# Substitutions in a minibinder against ribosomal protein bL17

The binder covered a largely helical surface of the bacterial large ribosomal subunit protein bL17, where positively charged side chains lie among nonpolar ones. All structures and outcomes described here were computed, and none was measured.

Target sequence: MRHQKHKYRIGNGPAHRVSLMKNLAIEVIDHGKIKTTVTKCKAIKPYVEKLITIAKEDTVANRRLAFKKLNNKEAVQKLFTDVAPKFKDRNGGYTRIMKMADARVGDNAPMAYIALVD

Starting minibinder, 92 residues: PSEAEILAMMLDEAMKEKDPNRAVFILHEMFTGGDPEKIRLGREVLKKHKDDKELLQNIDDSLEDAIDMSALFDEDEMRTIYAIRKFVRSLQ

Predicted starting complex, target first:
């Protein structure tokens, strides 16, 4: 009997696409900004901002929740100790997307920065 | 076996292996397109495992991450994600 799993090989499922984006969110936490496609910037913006909101209250429960989302201890540490304290007095709007002027010849992907607001 | 039955067996395997991301992938395949038999069987497999509350929560968490990143998905994909989450939450 032929095994049916190869017909439904994972590659483009919702969880897989989300998993690829988590690394970009970690880059924003680590370096304060990244350059990527507009679509990827739009995808990670609400995710990064939710993480910052969680991290404004440094509790064991919130550190566990952030780790569950990021699965990266170093990124969670930086989120709570370095990133979130900067936004103590701000409610939302922790990132900004800045679309690049045109146009990479070749692949046509529209590019942008996503950055933590100063 | 039918395509719906094959997907249901794969979902049951993912649930037994406690692999929430694989379960979400298979559930999305079963719920996409509105096929009543695929949806019925997907719901039956989830009900079979309803007492595994940690696994149901991990599936819910995976769906919530997808909702947070909704720009990755079109309207039909998002409708499917929301339908799955609604049913998973009804079991919690």
């Amino acid at each position: 009997m032929r095994h049916q799993k190869h017909k439904y090989r994972i590659g483009n499922g919702p969880a897989h696409r989300v998993s690829l984006m988590k690394n970009l969110a970690i880059e924003v936490i680590d370096h304060g900004k990244i350059k990527t496609t507009v679509t990827k910037c739009k995808a990670i913006k609400p995710y990064v901002e939710k993480l910052i909101t969680i991290a404004k209250e440094d509790t064991v429960a919130n550190r566990r929740l952030a780790f569950k989302k990021l699965n990266n201890k170093e990124a969670v540490q930086k989120l709570f100790t370095d990133v979130a304290p900067k936004f103590k007095d701000r409610n939302g709007g922790y990132t900004r997307i800045m679309k690049m002027a045109d146009a990479r010849v070749g692949d046509n992907a529209p590019m942008a920065y996503i950055a933590l607001v100063d | 076996p039918s395509e719906a039955e094959i997907l249901a067996m794969m979902l049951d395997e993912a649930m037994k292996e406690k692999d929430p991301n694989r379960a979400v992938f298979i559930l999305h395949e079963m719920f996409t397109g509105g096929d009543p038999e695929k949806i019925r069987l997907g719901r039956e497999v989830l009900k079979k495992h309803k007492d595994d509350k940690e696994l149901l929560q991990n599936i819910d968490d995976s769906l919530e991450d997808a909702i947070d990143m909704s720009a990755l998905f079109d309207e039909d994909e998002m409708r499917t994600i929301y339908a799955i989450r609604k049913f998973v939450r009804s079991l919690q």

Each trial was compared with the working design, initially this sequence, which changed only where stated. All substitutions were in the binder.

## Trial 1: M10F + F73Y + I81L

M10F + F73Y + I81L ranked far lower and could not be placed reliably on the target. M10 had rested against target K5 and Y8, while I81 grazed target P14. The loop residue F73 had covered target P14, R17 and V18, where an added hydroxyl may be hard to bury, although no substitution was isolated.

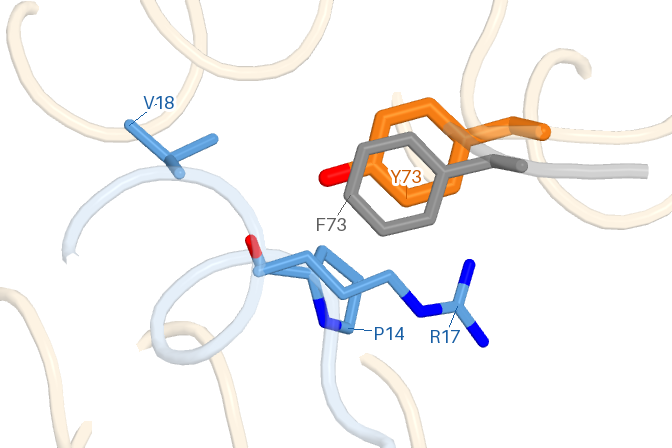
F73Y beside target P14, R17 and V18, with the old side chain gray, the new one orange and target residues blue. Throughout, dashed lines are the polar contacts of just the one model drawn; a bond that most other predictions lack is treated as absent in the text.

## Trial 2: R22L + A66F + E77K

R22L + A66F + E77K was expected to hurt greatly, and left the binder's position uncertain. R22 had lain against target I10, and A66 just reached target V18. E77K put a positive charge where a salt bridge to target R17 had been, making repulsion one plausible cause.

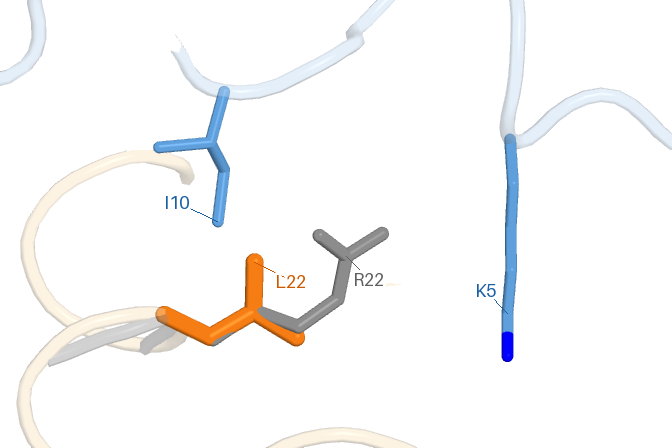
R22L near target K5 and I10, with the variant laid onto the earlier pose.

## Trial 3: E64M + L72Q + E77D

E64M + L72Q + E77D also ranked much lower, with no dependable complex. It removed the charge paired with target K50, shortened the acid paired with target R17, and made position 72 polar. L72, in helix 4, had touched target R17, V18, M21 and A43, mostly greasy surroundings that probably suit an amide poorly.

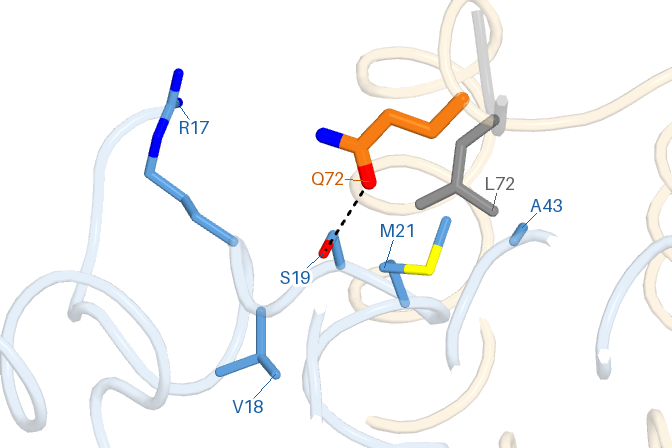
L72Q among target R17, V18, M21 and A43.

## Trial 4: E13D + D61E + F73I

E13D + D61E + F73I fell far down the ranking and yielded no trustworthy placement. E13 and D61 had formed salt bridges with target K5 and K68, and their replacements kept the charge but altered the reach. Branched isoleucine may also have fitted poorly where the flat F73 ring had lain.

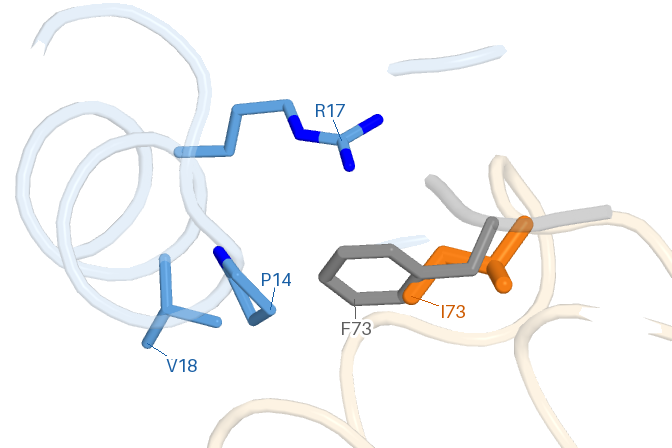
F73I beside target P14, R17 and V18, with the variant laid onto the earlier pose.

## Trial 5: E17D + N21V + L72Q

E17D + N21V + L72Q was expected to hurt severely, and its docking was unresolved. E17 had no persistent target contact, and N21 had touched target A15. The recurrence of L72Q strengthened, without proving, the case against a polar side chain there.

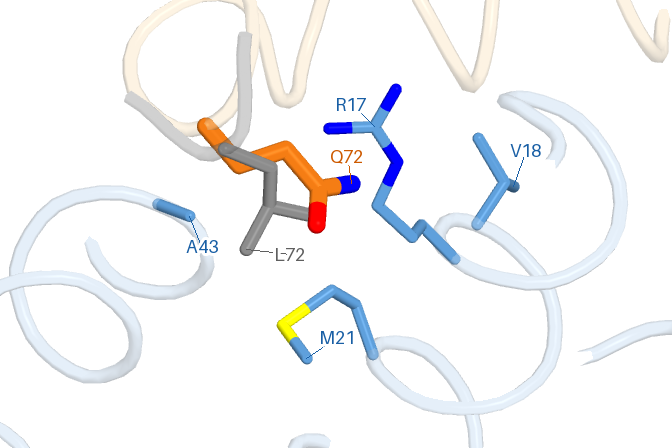
L72Q near target R17, V18, M21 and A43.

## Trial 6: E3M + S62V + A71Y

E3M + S62V + A71Y ranked far lower, again without a reliable complex. E3 had hydrogen-bonded to target Y8, which methionine is poorly equipped to do, and S62 had brushed target A15. A71 had sat against target K42 and A43, possibly too closely to admit tyrosine.

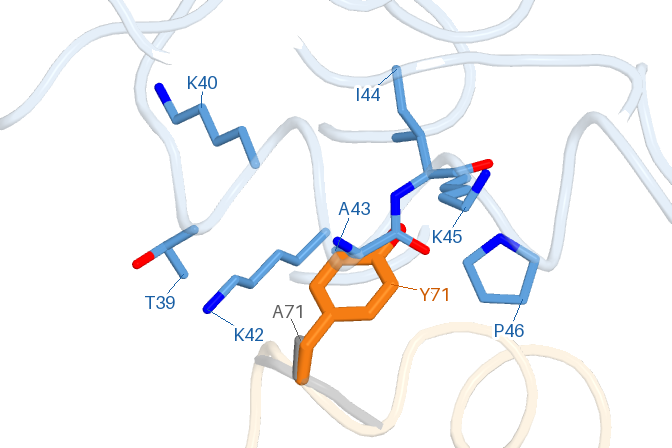
A71Y near target T39, K42, A43 and P46, with the variant laid onto the earlier pose.

## Trial 7: I6M + E13P + E17D

I6M + E13P + E17D left the ranking about level and was not kept. These helix 1 changes removed a glancing contact with target Q4 and the E13 salt bridge to target K5, while position 17 stayed unengaged. That bridge therefore appeared dispensable.

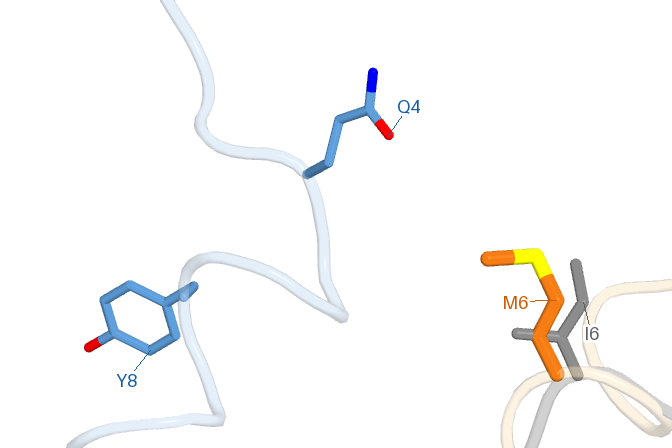
I6M near target Q4 and Y8.

## Trial 8: L7K + E17N + F73W

L7K + E17N + F73W was expected to do great harm, and no placement was convincing. Lysine replaced a leucine that had leaned on target Y8, adding positive charge near a basic surface. Tryptophan may also have been too large for the F73 site.

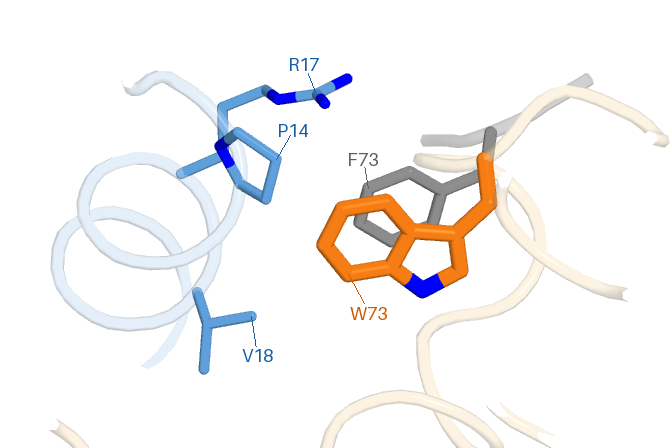
F73W beside target P14, R17 and V18.

## Trial 9: E13Y + M69V + F73L

E13Y + M69V + F73L ranked much lower and had no well-defined bound position. Since the E13 bridge seemed expendable, suspicion fell on the two nonpolar sites. M69 had reached target V18, M21, A43 and Y47, a span that valine probably could not cover, and F73L removed the neighbouring ring.

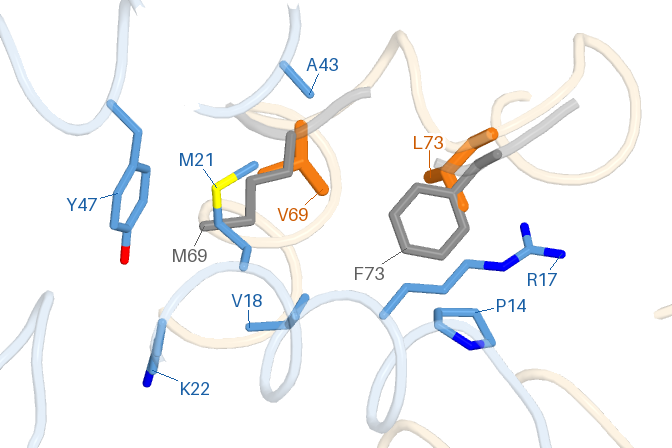
M69V + F73L among target P14, R17, V18, M21, A43 and Y47.

## Trial 10: F25W + S62M + L72V

F25W + S62M + L72V ranked higher and became the working design. W25, in helix 2, kept phenylalanine's contacts with target Y8, R9, I10 and G13, and M62 pressed more fully against target A15. V72 gave up target V18 but retained its other contacts, including a backbone hydrogen bond to target R17. Binder D65 settled against target K22, while D68 lost its bridge to target K69. The gain could not be assigned to one substitution.

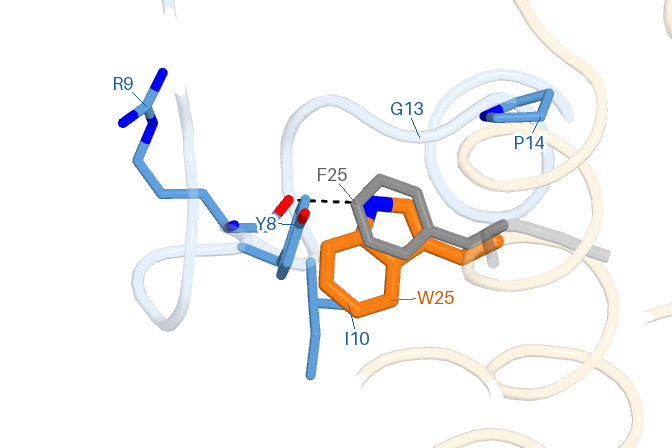
F25W beside target Y8, R9, I10, G13 and P14.

## Trial 11: E77S

E77S ranked lower. Serine, short and uncharged, lost the salt bridge from helix 5 to target R17 and made no lasting contact in its place. This single substitution indicated that the ion pair contributed to predicted binding.

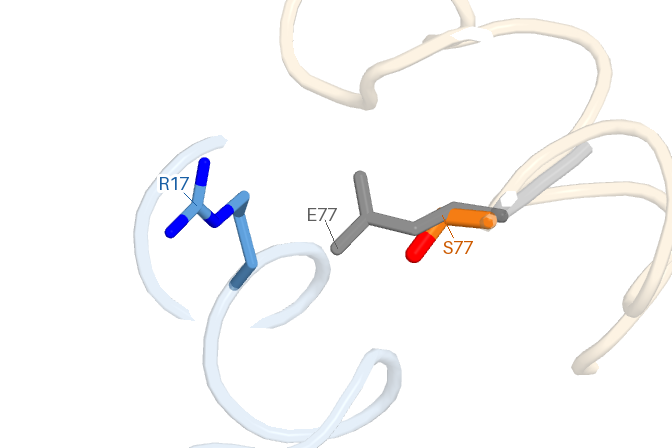
E77S near target R17.

## Trial 12: E29Y + A71D + E77K

E29Y + A71D + E77K was expected to hurt badly, and the complex became uncertain. E29 had made no regular target contact. A71D forced a charge into the close approach to target K42 and A43, and E77K again set like charges together at target R17; either might have been responsible.

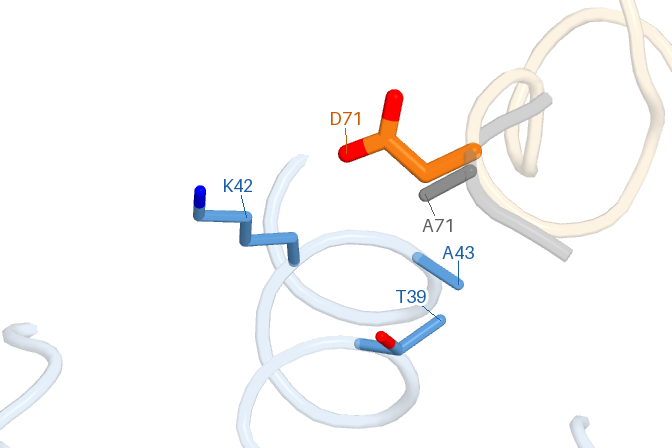
A71D near target T39, K42 and A43.

## Trial 13: M62S

M62S, a return to the starting residue, ranked far higher and was carried forward. The contact from position 62 to target A15 disappeared, as did the packing of binder H28 against target P14 and of D65 against target K22. However, W25 gained target P14 and V18, and E3 met target Y8. Methionine had perhaps obstructed a better seating of the binder, despite making a contact of its own.

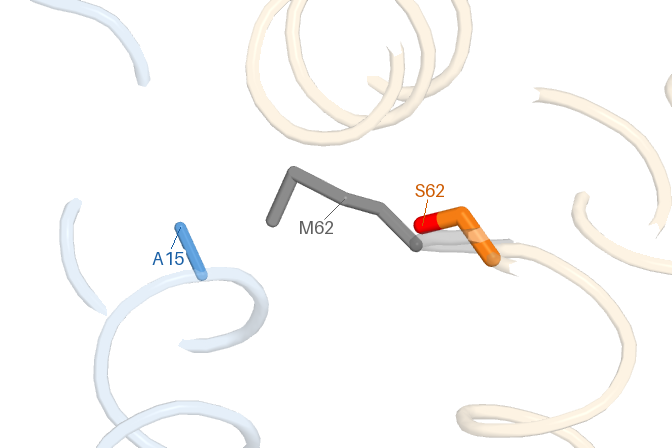
M62S near target A15.

## Trial 14: W25D + K47E + I84A

W25D + K47E + I84A was expected to help and became the working design. W25 had by then lain over target P14, A15 and V18. D25 instead touched target G13 and A15 and hydrogen-bonded to the backbone of target A15 and H16. Aspartate suits such a site, because exposed amide groups at the start of a helix need acceptors.

Binder N21 and V24 gained contact with target A15, and H28 with target P14, while D68 and V72 lost packing against target K50 and A43, respectively. Positions 47 and 84 stayed off the interface, though K47E added negative charge and either change could have contributed.

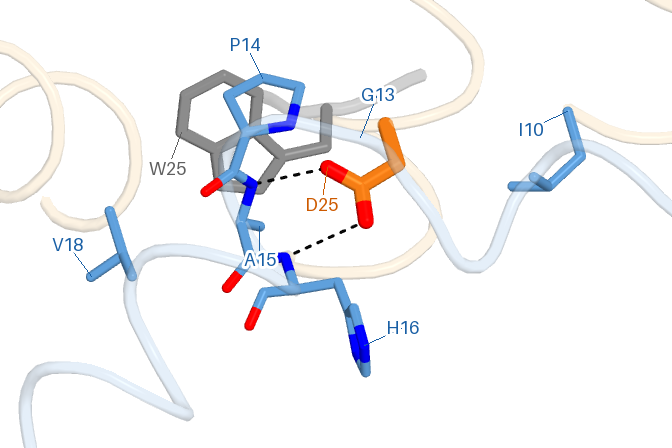
W25D beside target G13, P14, A15, H16 and V18.

## Trial 15: D25H + M69V + A71T

D25H + M69V + A71T ranked far lower and could not be docked with confidence. Histidine replaced the acid that had capped the target backbone at A15 and H16. M69V again shortened a central nonpolar side chain, and A71T added bulk against target K42 and A43, leaving several possible causes.

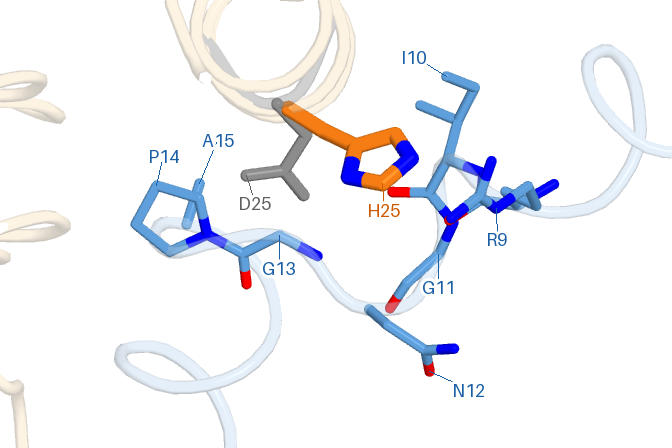
D25H near target I10, G13, P14 and A15, with the variant laid onto the earlier pose.

## Trial 16: I26A + E29L + D65L

I26A + E29L + D65L was expected to hurt. A26 kept only a trace of isoleucine's contact with target I10, which binder D25 now touched, and L29 skimmed target R9 and I10. L65 retained target Y47 and gained target V18, but forfeited the salt bridges to target K22 and K69. The bridge from E64 to target K50 also disappeared.

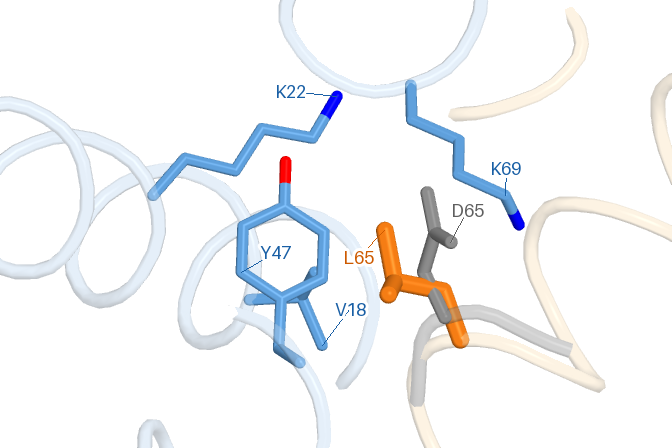
D65L among target V18, K22, Y47 and K69.

## Trial 17: D65L

D65L alone ranked much lower. Leucine again met target V18 and Y47, which apparently could not compensate for leaving target K22 and K69 without their acidic partner in helix 4. The contacts did not explain why the preceding combination had suffered less.

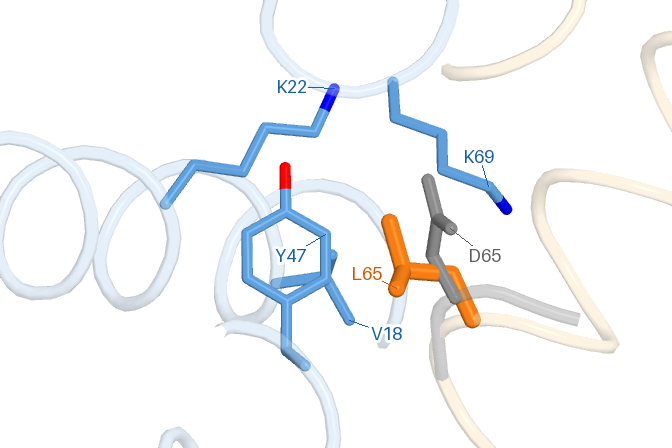
D65L on its own, near target V18, K22, Y47 and K69.

## Trial 18: E29D + D61Q + I81N

E29D + D61Q + I81N was expected to hurt greatly. Neutral Q61 lost the salt bridge to target K68 and only brushed target L65 and K69. N81 still met target P14, now with a polar group, and D29 remained unengaged. Binder D65, A66 and F73 gained nonpolar contacts, but A71 left target K42 and A43, and V72 lost its hydrogen bond to target R17, suggesting that helix 4 had shifted.

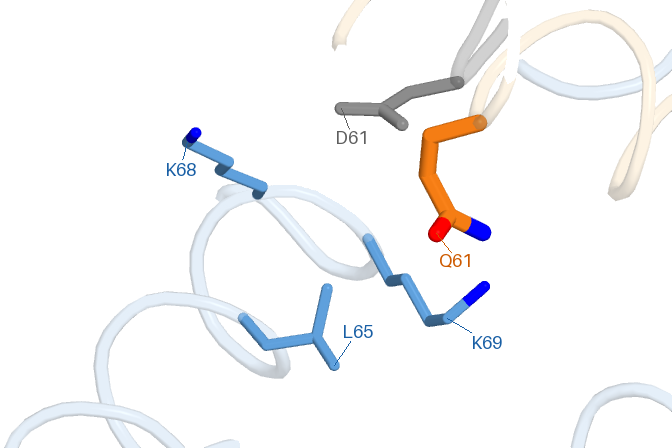
D61Q near target L65, K68 and K69.

## The final design

The best design came from trial 14 and differed from the start by F25D + K47E + L72V + I84A. It ranked far higher than the starting design, and its interface was predicted with confidence.

Final sequence: PSEAEILAMMLDEAMKEKDPNRAVDILHEMFTGGDPEKIRLGREVLEKHKDDKELLQNIDDSLEDAIDMSAVFDEDEMRTIYAARKFVRSLQ

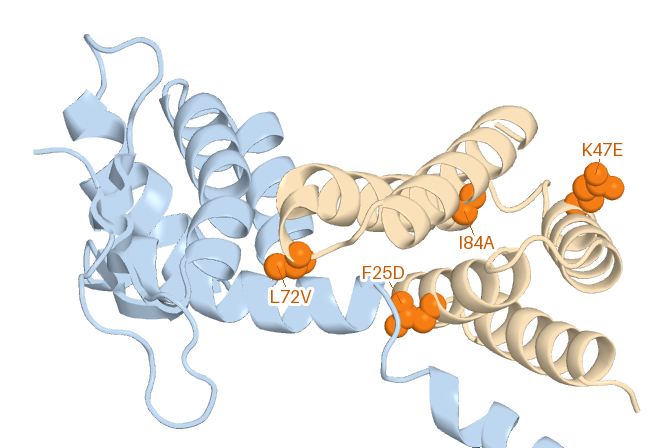
The final complex, with the target pale blue, the binder pale orange and side chains that differ from the start as orange spheres.

## What bL17 asks of a binder

The predictions favored acidic side chains facing the target's basic residues. The evidence was clearest for binder D65, between target K22 and K69, and E77, opposite target R17. Binder D61 paired with target K68, and E64 and D68 with target K50, but none was tested singly.

The favored nonpolar centre placed binder M69 against target V18, M21, A43 and Y47, and F73 against target P14, R17 and V18. Beside them were a small A71 and a nonpolar residue at 72, whose backbone bonded to target R17. Aspartate at 25 suited the target backbone at A15 and H16, although aromatic residues were also accommodated. These preferences rested on combined substitutions.

The predictions argued most directly against removing the acids at binder positions 65 and 77, and against replacing the small serine at 62 with methionine. More tentatively, they disfavored lysine at 77, glutamine at 72, larger residues at 71, valine at 69 and every replacement tried for F73.